Student: The target is FliS, a flagellar secretion chaperone from Comamonadaceae: MYTPPSARVSAAYRQVDLSSQVMSASPHGLISLLFTELRTCLVGARDAVARKDVTAKVRLIGKASRLLDEGLIAGLDMRAGGALAENLHSLYSYCLVRLTQANAQNDAAVIDEVLKVLQPVMDGWTEIGNQART

The starting minibinder, 69 residues long, is: MKSILSKLLYYLYMKDKNGEKLSEEEIEILRIGSLILLVEIDDEDSEEYKFYKKIFKIYKKKLKEYRKQ

A model of the two together, with the target as the first chain:
């Protein structure tokens, strides 16, 4: 018998135990997880190109593009974020164009370029999290 | 992490549906968390996929509205 999630969730989430677990699901932590998923998809897509697995390539580039567009770009606060938000928007938009090109041309080197371009952003994001804990 | 995330999203969604005000952080957790879970589900007809797609659409819109004010 399926128990409706609302009844179980309501009872469970009134416990203090859930508040301690929420810290790992913070927006900073979720963006970090999003970057990890993005990197995994890009590495997988590069490997799919190398082995000529077109189905895997298309699927993984699609997932990466959605994470970039709907996750990272859509999350930018262009009003509050100033020049940094504008720079990140341009960088992510460039990555989207390059991924479309990599998909069309079966070009693993373009995927490598996207990985290299994103690495400083990912490293910087990790550093922000470490500083917030001090 | 992902099973805890699923429980948190459901909790926050029900909080919103019960008329409690969500913070920008809570809206972002709903938006980002649902996207992360959504993209890993291949079966678009599954109840799980449909739920996360619904959450993502709602809170993508709510984030935009929150930041407008």
């Amino acid at each position: 018998m399926y128990t409706p999630p609302s009844a179980r969730v309501s009872a469970a989430y009134r416990q203090v135990d859930l508040s301690s677990q929420v810290m790992s699901a913070s927006p900073h932590g979720l963006i970090s997880l999003l970057f990890t998923e993005l990197r995994t998809c890009l590495v997988g897509a590069r490997d799919a190109v190398a082995r000529k697995d077109v189905t895997a390539k298309v699927r993984l580039i699609g997932k990466a593009s959605r994470l970039l567009d709907e996750g990272l770009i859509a999350g930018l606060d262009m009003r509050a974020g100033g020049a940094l938000a504008e720079n990140l928007h341009s960088l992510y938009s460039y990555c989207l164009v390059r991924l479309t090109q990599a998909n069309a041309q079966n070009d693993a080197a373009v995927i490598d370029e996207v990985l290299k371009v994103l690495q400083p952003v990912m490293d910087g994001w990790t550093e922000i999290g470490n500083q917030a804990r001090t | 992490m992902k099973s805890i995330l699923s429980k948190l999203l459901y909790y926050l969604y029900m909080k919103d549906k019960n008329g409690e005000k969500l913070s920008e952080e809570e809206i972002e957790i709903l938006r980002i968390g649902s996207l992360i879970l959504l993209v890993e589900i291949d079966d678009e007809d599954s109840e799980e996929y449909k739920f996360y797609k619904k959450i993502f659409k709602i809170y993508k819109k709510k984030l935009k509205e929150y930041r407008k004010q």

Where do they meet?

Tutor: The mostly helical site includes a nonpolar patch of target Pro27, Leu30, Ile31, Leu33, Leu34 and Leu67, along with charged residues such as Lys63, Arg66, Glu70 and Asp77. The binder's second helix covers the patch, flanked by its first and third. All structures here are computed, and each effect on binding reflects a prediction model's assessment of the interface, with nothing measured.

Student: What does mutating binder isoleucine 36 to valine do?

Tutor: Ile36, in the second helix, rests against target Leu30, Leu33 and Leu34. Predicted affinity is lower with valine. No reliable pose emerges, but the shorter side chain may underfill this patch.

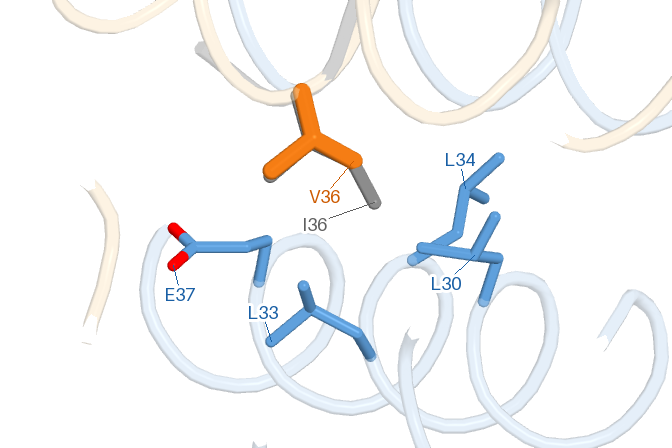
Isoleucine 36 to valine, with the old side chain gray, the new one orange, and target Leu30, Leu33, Leu34 and Glu37 blue. Throughout, dashed lines are the polar contacts of just the one model drawn; only those that persist from model to model count as bonds in the text.

Student: And leucine 38 to isoleucine, on the same helix?

Tutor: Leu38 only grazes target Arg66. Predicted binding is about the same. Isoleucine makes equally little contact, so branching probably matters little here.

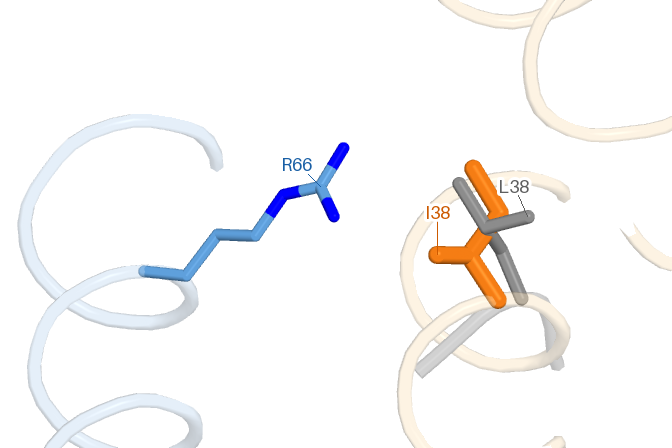
Leucine 38 to isoleucine, beside target Arg66.

Student: What about glutamate 24 to leucine?

Tutor: Glu24, early in the second helix, lies near the similarly charged target Asp77. The calculation shows no clear preference. Leucine removes that pairing but finds no stable contact, suggesting the repulsion costs little.

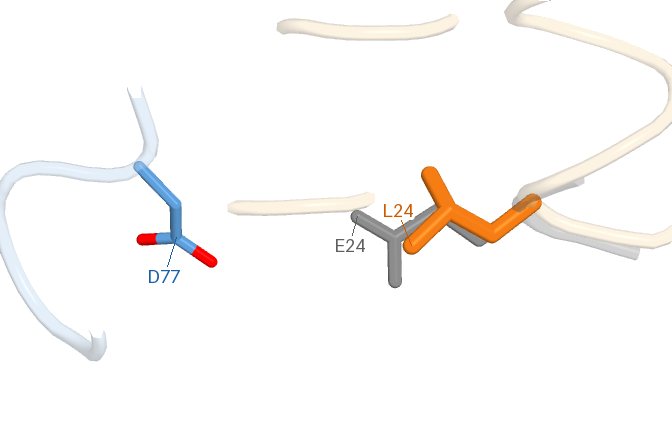
Glutamate 24 to leucine, near target Asp77.

Student: In the third helix, how does arginine 67 to asparagine fare?

Tutor: Arg67 lies against target Asp77, forms a salt bridge with it, and hydrogen-bonds to the target's Gly75 backbone. The mutation is predicted to weaken binding. The binder cannot be placed confidently; short, neutral asparagine presumably lacks the necessary reach and charge.

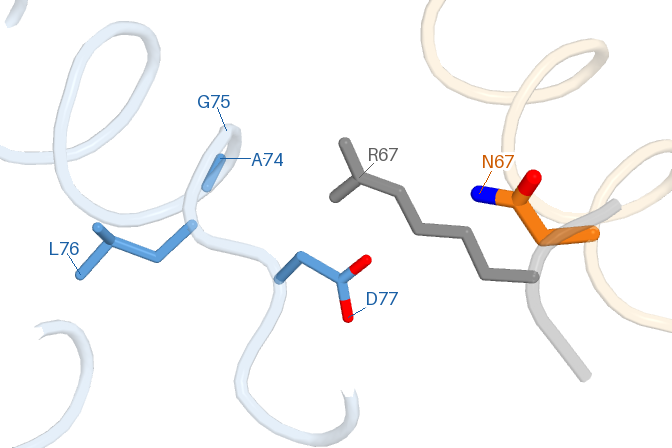
Arginine 67 to asparagine, with target Ala74, Gly75, Leu76 and Asp77.

Student: And tyrosine 10 to tryptophan, in the first helix?

Tutor: Tyr10 has no consistent target contact. Predicted affinity hardly moves. Tryptophan finds no partner either, and binder Ile4 leaves target Gln21 at no apparent cost.

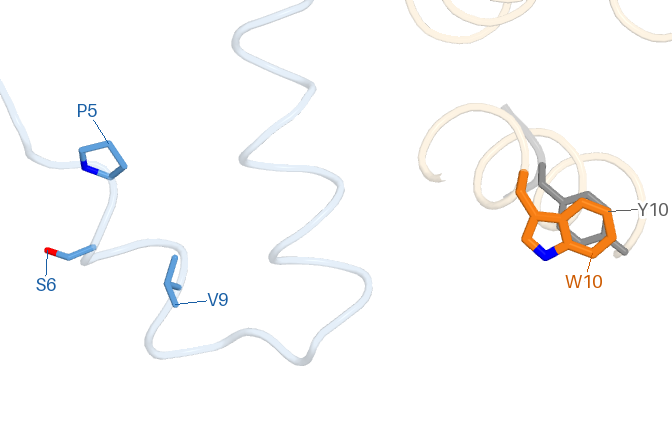
Tyrosine 10 to tryptophan, with target Pro5, Ser6 and Val9.

Student: What if a design combines glutamate 25 to lysine with leucine 35 to histidine?

Tutor: Both are in the second helix, Glu25 against target Pro27, and Leu35 against target Arg66, Leu67 and Glu70. The pair is strongly disfavored by the calculation, with no dependable pose. Burying polar histidine in leucine's place could be costly, but the charge reversal may also contribute.

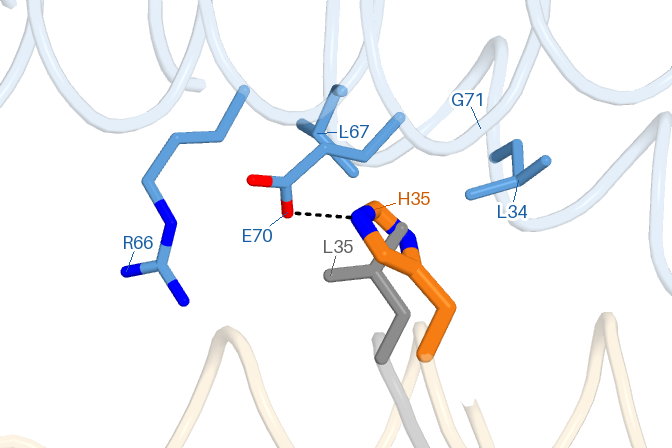
Leucine 35 to histidine, among target Leu34, Arg66, Leu67, Glu70 and Gly71.

Student: How about tyrosine 10 to glutamate?

Tutor: Again, the tyrosine has no steady partner on the target. Predicted binding is essentially unchanged. Glutamate has none either, although binder Tyr49 gains a hydrogen bond to target Arg66. Position 10 seems tolerant because it lies outside the interface.

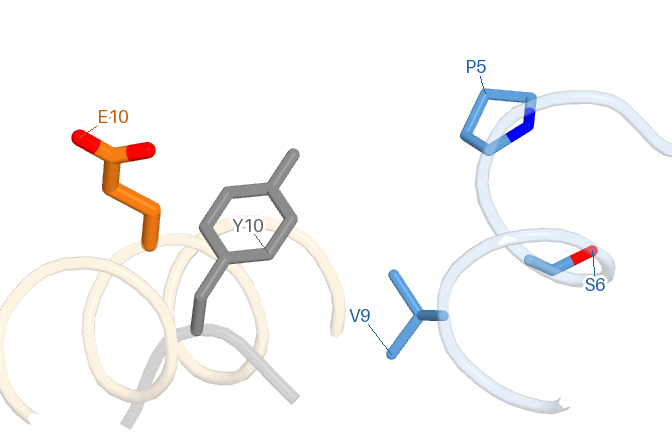
Tyrosine 10 to glutamate, with target Pro5, Ser6 and Val9.

Student: What does leucine 8 to arginine do?

Tutor: Leu8, in the first helix, touches target Val22 and makes a backbone hydrogen bond to target Tyr13. Predicted affinity is higher, and this design replaces the starting one as the current lead. Arg8 settles against target Ala25, while binder Ile4 and Ile29 lose target Gln21 and Pro27, respectively. These contacts alone do not explain the gain.

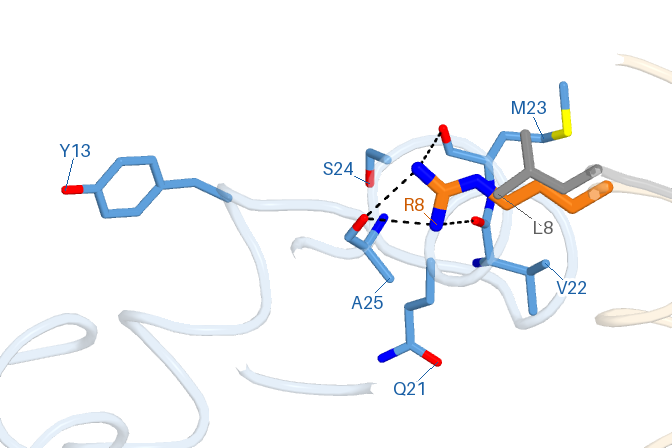
Leucine 8 to arginine, with target Tyr13 and Gln21 through Ala25.

Student: And phenylalanine 56 to glutamate, together with glutamine 69 to alanine?

Tutor: Phe56, in the third helix, leans on target Glu70; the terminal Gln69 has no lasting contact. The modelled interface is about as good as the current lead's. Glu56 puts a like charge near target Glu70, perhaps offset by binder Ile29 regaining target Pro27 and binder Lys60 meeting target Ala74.

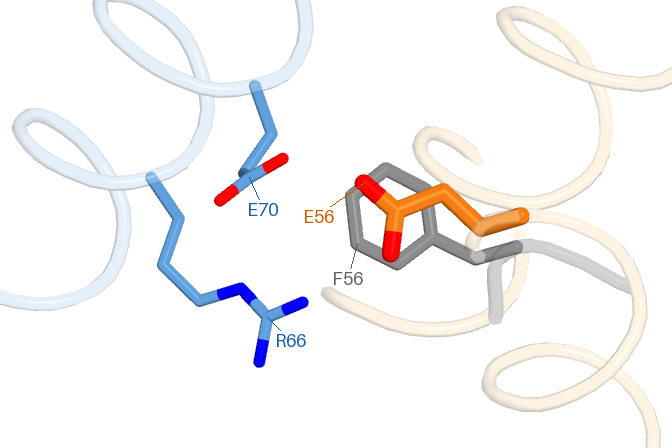
Phenylalanine 56 to glutamate, near target Arg66 and Glu70.

Student: What happens with leucine 38 to arginine?

Tutor: Leu38 still just brushes target Arg66. The modelled interface deteriorates sharply. Arg38 forms a salt bridge with target Glu70, but sits near the positive target Arg66, and binder Lys60 loses its own bridge to that glutamate. The likely net result is one bridge traded for another, plus repulsion.

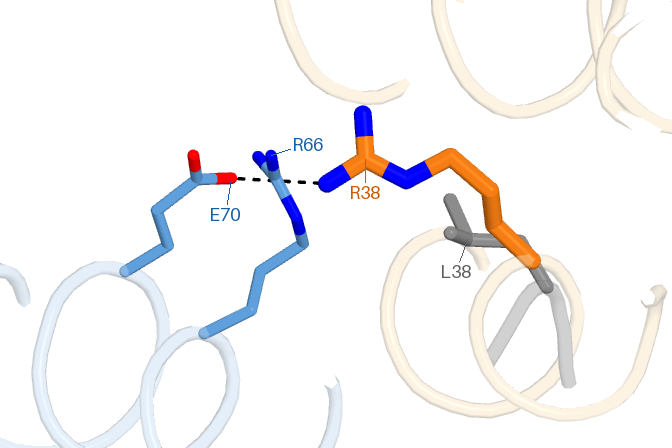
Leucine 38 to arginine, with target Arg66 and Glu70.

Student: How about glutamate 25 to leucine plus arginine 31 to histidine?

Tutor: Glu25 contacts target Pro27, while Arg31, also in the second helix, hydrogen-bonds to the backbone of target Glu70 and Gly71. Predicted affinity is far lower, and the pose is uncertain. Histidine may be too short to keep those bonds, though neither mutation is tested alone.

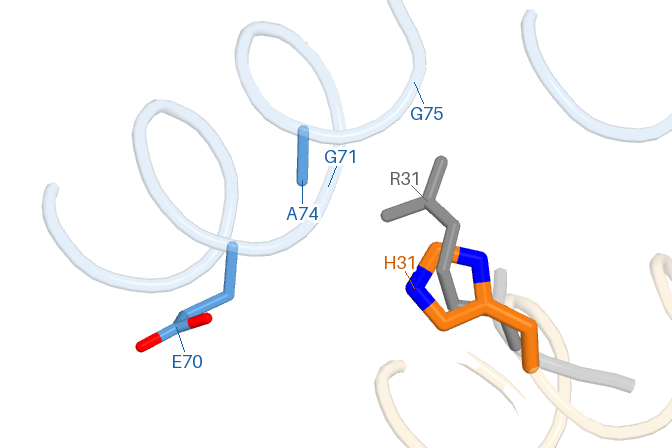
Arginine 31 to histidine, with target Glu70, Gly71, Ala74 and Gly75.

Student: And glutamate 40 to aspartate?

Tutor: Glu40, late in the second helix, sits near target Glu37. The calculation rates the two designs alike. Asp40 gains a salt bridge with target Lys63 but stays near that glutamate, which may limit any benefit.

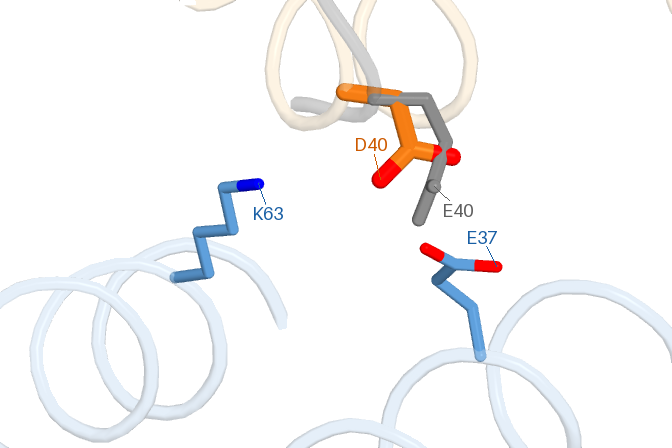
Glutamate 40 to aspartate, with target Glu37 and Lys63.

Student: What about leucine 38 to glutamine?

Tutor: The leucine has only its glancing contact with target Arg66. Predicted affinity stays level. Glutamine hydrogen-bonds to that arginine, while binder Leu35 loses contact with it. Since these neutral residues are tolerated, charge probably contributes to arginine's penalty here.

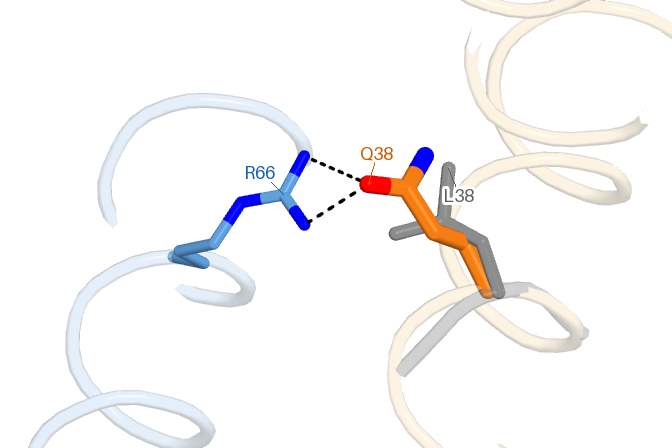
Leucine 38 to glutamine, beside target Arg66.

Student: How does isoleucine 36 to leucine fare?

Tutor: In the current lead, Ile36 touches target Leu33 and Leu34. The modelled interface improves, so Leu36 is carried forward with Arg8. It keeps both contacts, and binder Ile29 regains target Pro27. Target Lys63 switches its salt bridge from binder Asp42 to Glu40 and loses a backbone hydrogen bond with binder Val39; binder Leu5 slips from target Leu30. Given valine's result, this spot seems to prefer leucine's size and its branching farther from the backbone.

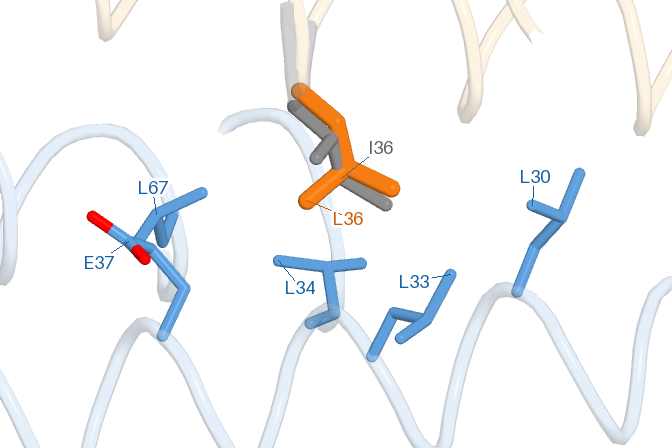
Isoleucine 36 to leucine, among target Leu30, Leu33, Leu34, Glu37 and Leu67.

Student: And arginine 8 to phenylalanine?

Tutor: Arg8 now hydrogen-bonds to the backbone of target Val22 and Ala25, and lies against both and target Met23. The mutation is predicted to weaken binding greatly. Phenylalanine keeps only the Ala25 contact, probably because its ring cannot donate hydrogen bonds to backbone carbonyls.

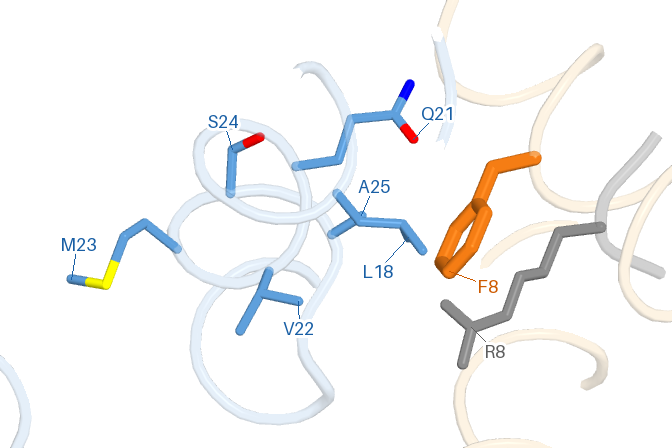
Arginine 8 to phenylalanine, with target Leu18 and Gln21 through Ala25.

Student: What about glutamate 25 to aspartate with phenylalanine 56 to alanine?

Tutor: Glu25 rests on target Pro27, and Phe56 on target Glu70. This design is favored by the calculation, and both mutations join the current lead. Asp25 keeps the proline contact, while Ala56 has no steady partner. Binder Arg31 reaches target Ala74, Leu36 reaches target Leu30, and Val39 recovers its backbone bond to target Lys63. Binder Glu40 loses its salt bridge, and Arg8 its packing against target Ala25. Smaller side chains may let the second helix seat better, but neither mutation can be credited alone.

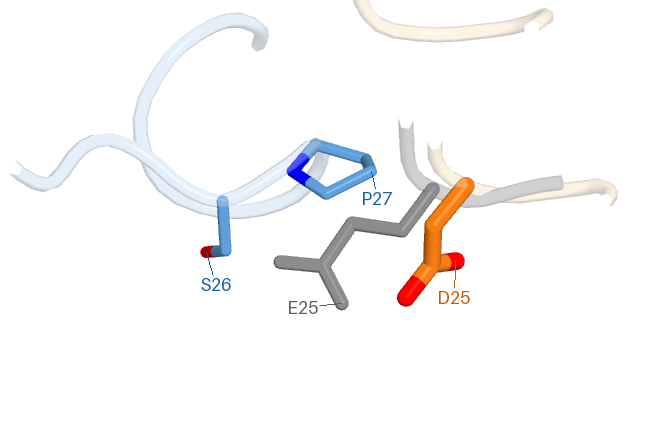
Glutamate 25 to aspartate, beside target Ser26 and Pro27.

Student: What does lysine 68 to aspartate do?

Tutor: Lys68, ending the third helix, scarcely reaches target Arg79 in the current lead. Predicted binding is much the same. Aspartate's contact is equally marginal, probably too slight for charge to matter.

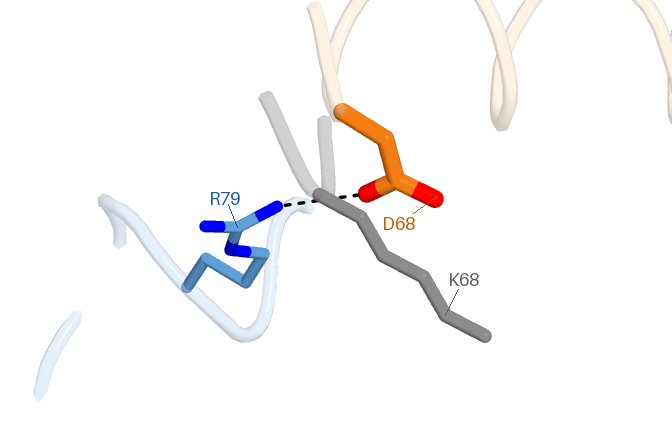
Lysine 68 to aspartate, near target Arg79.

Student: And leucine 5 to methionine?

Tutor: Leu5, in the first helix, now only skims target Leu30. The calculation is indifferent. Methionine finds no stable contact, and binder Ile29, Leu36 and Arg67 lose target Pro27, Leu30 and Arg79, respectively. The contacts do not explain why this costs so little.

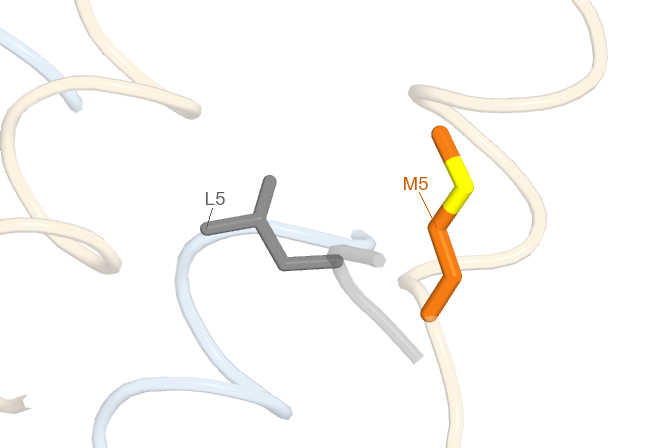
Leucine 5 to methionine, with the old binder overlaid on the new pose and no target residue close enough to draw.

Student: How about arginine 8 to valine?

Tutor: In the current lead, Arg8 hydrogen-bonds to the backbone of target Ala25. Predicted affinity is lower. Valine makes no consistent contact, and binder Arg67 loses its backbone bond to target Arg79. Leucine, phenylalanine and valine all trail arginine, suggesting that a long hydrogen-bond donor suits this position.

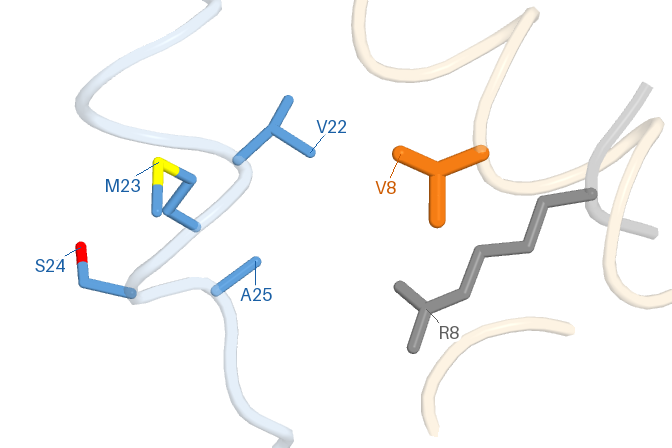
Arginine 8 to valine, with target Val22, Met23, Ser24 and Ala25.

Student: Which design comes out best overall?

Tutor: The one combining leucine 8 to arginine, glutamate 25 to aspartate, isoleucine 36 to leucine and phenylalanine 56 to alanine. Its predicted affinity is far higher than the starting design's, and its interface is modelled with confidence. Its sequence is: MKSILSKRLYYLYMKDKNGEKLSEDEIEILRIGSLLLLVEIDDEDSEEYKFYKKIAKIYKKKLKEYRKQ

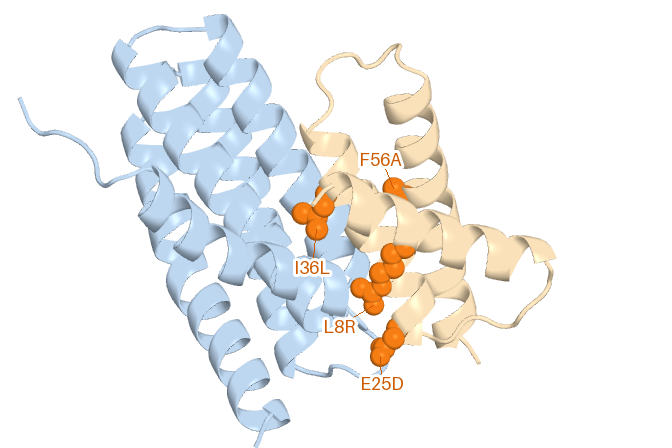
The final complex, with the target pale blue, the binder pale orange, and side chains that differ from the start as orange spheres.

Student: So what does this target want from a binder?

Tutor: The predictions favor a nonpolar helical face, made of binder Ile29, Ile32, Leu35, Leu36 and Val39, over the target's leucine-rich patch, with leucine the best residue tried at 36. Around it, they favor arginines that reach the target's backbone: binder Arg8 to target Ala25, Arg67 to target Gly75 and Leu76 with a salt bridge to Asp77, and probably Arg31 to target Glu70 and Gly71. The smaller Asp25 and Ala56 are favored as a pair, and the evidence for binder Arg31 and Leu35 also comes from paired mutations.

Binder positions 5, 10, 24, 40 and 68 tolerate the substitutions tried. The predictions argue against nonpolar residues at 8, shortening 36 or 67, and possibly histidine at 31 or 35. At 38, beside target Arg66, they favor keeping the side chain neutral.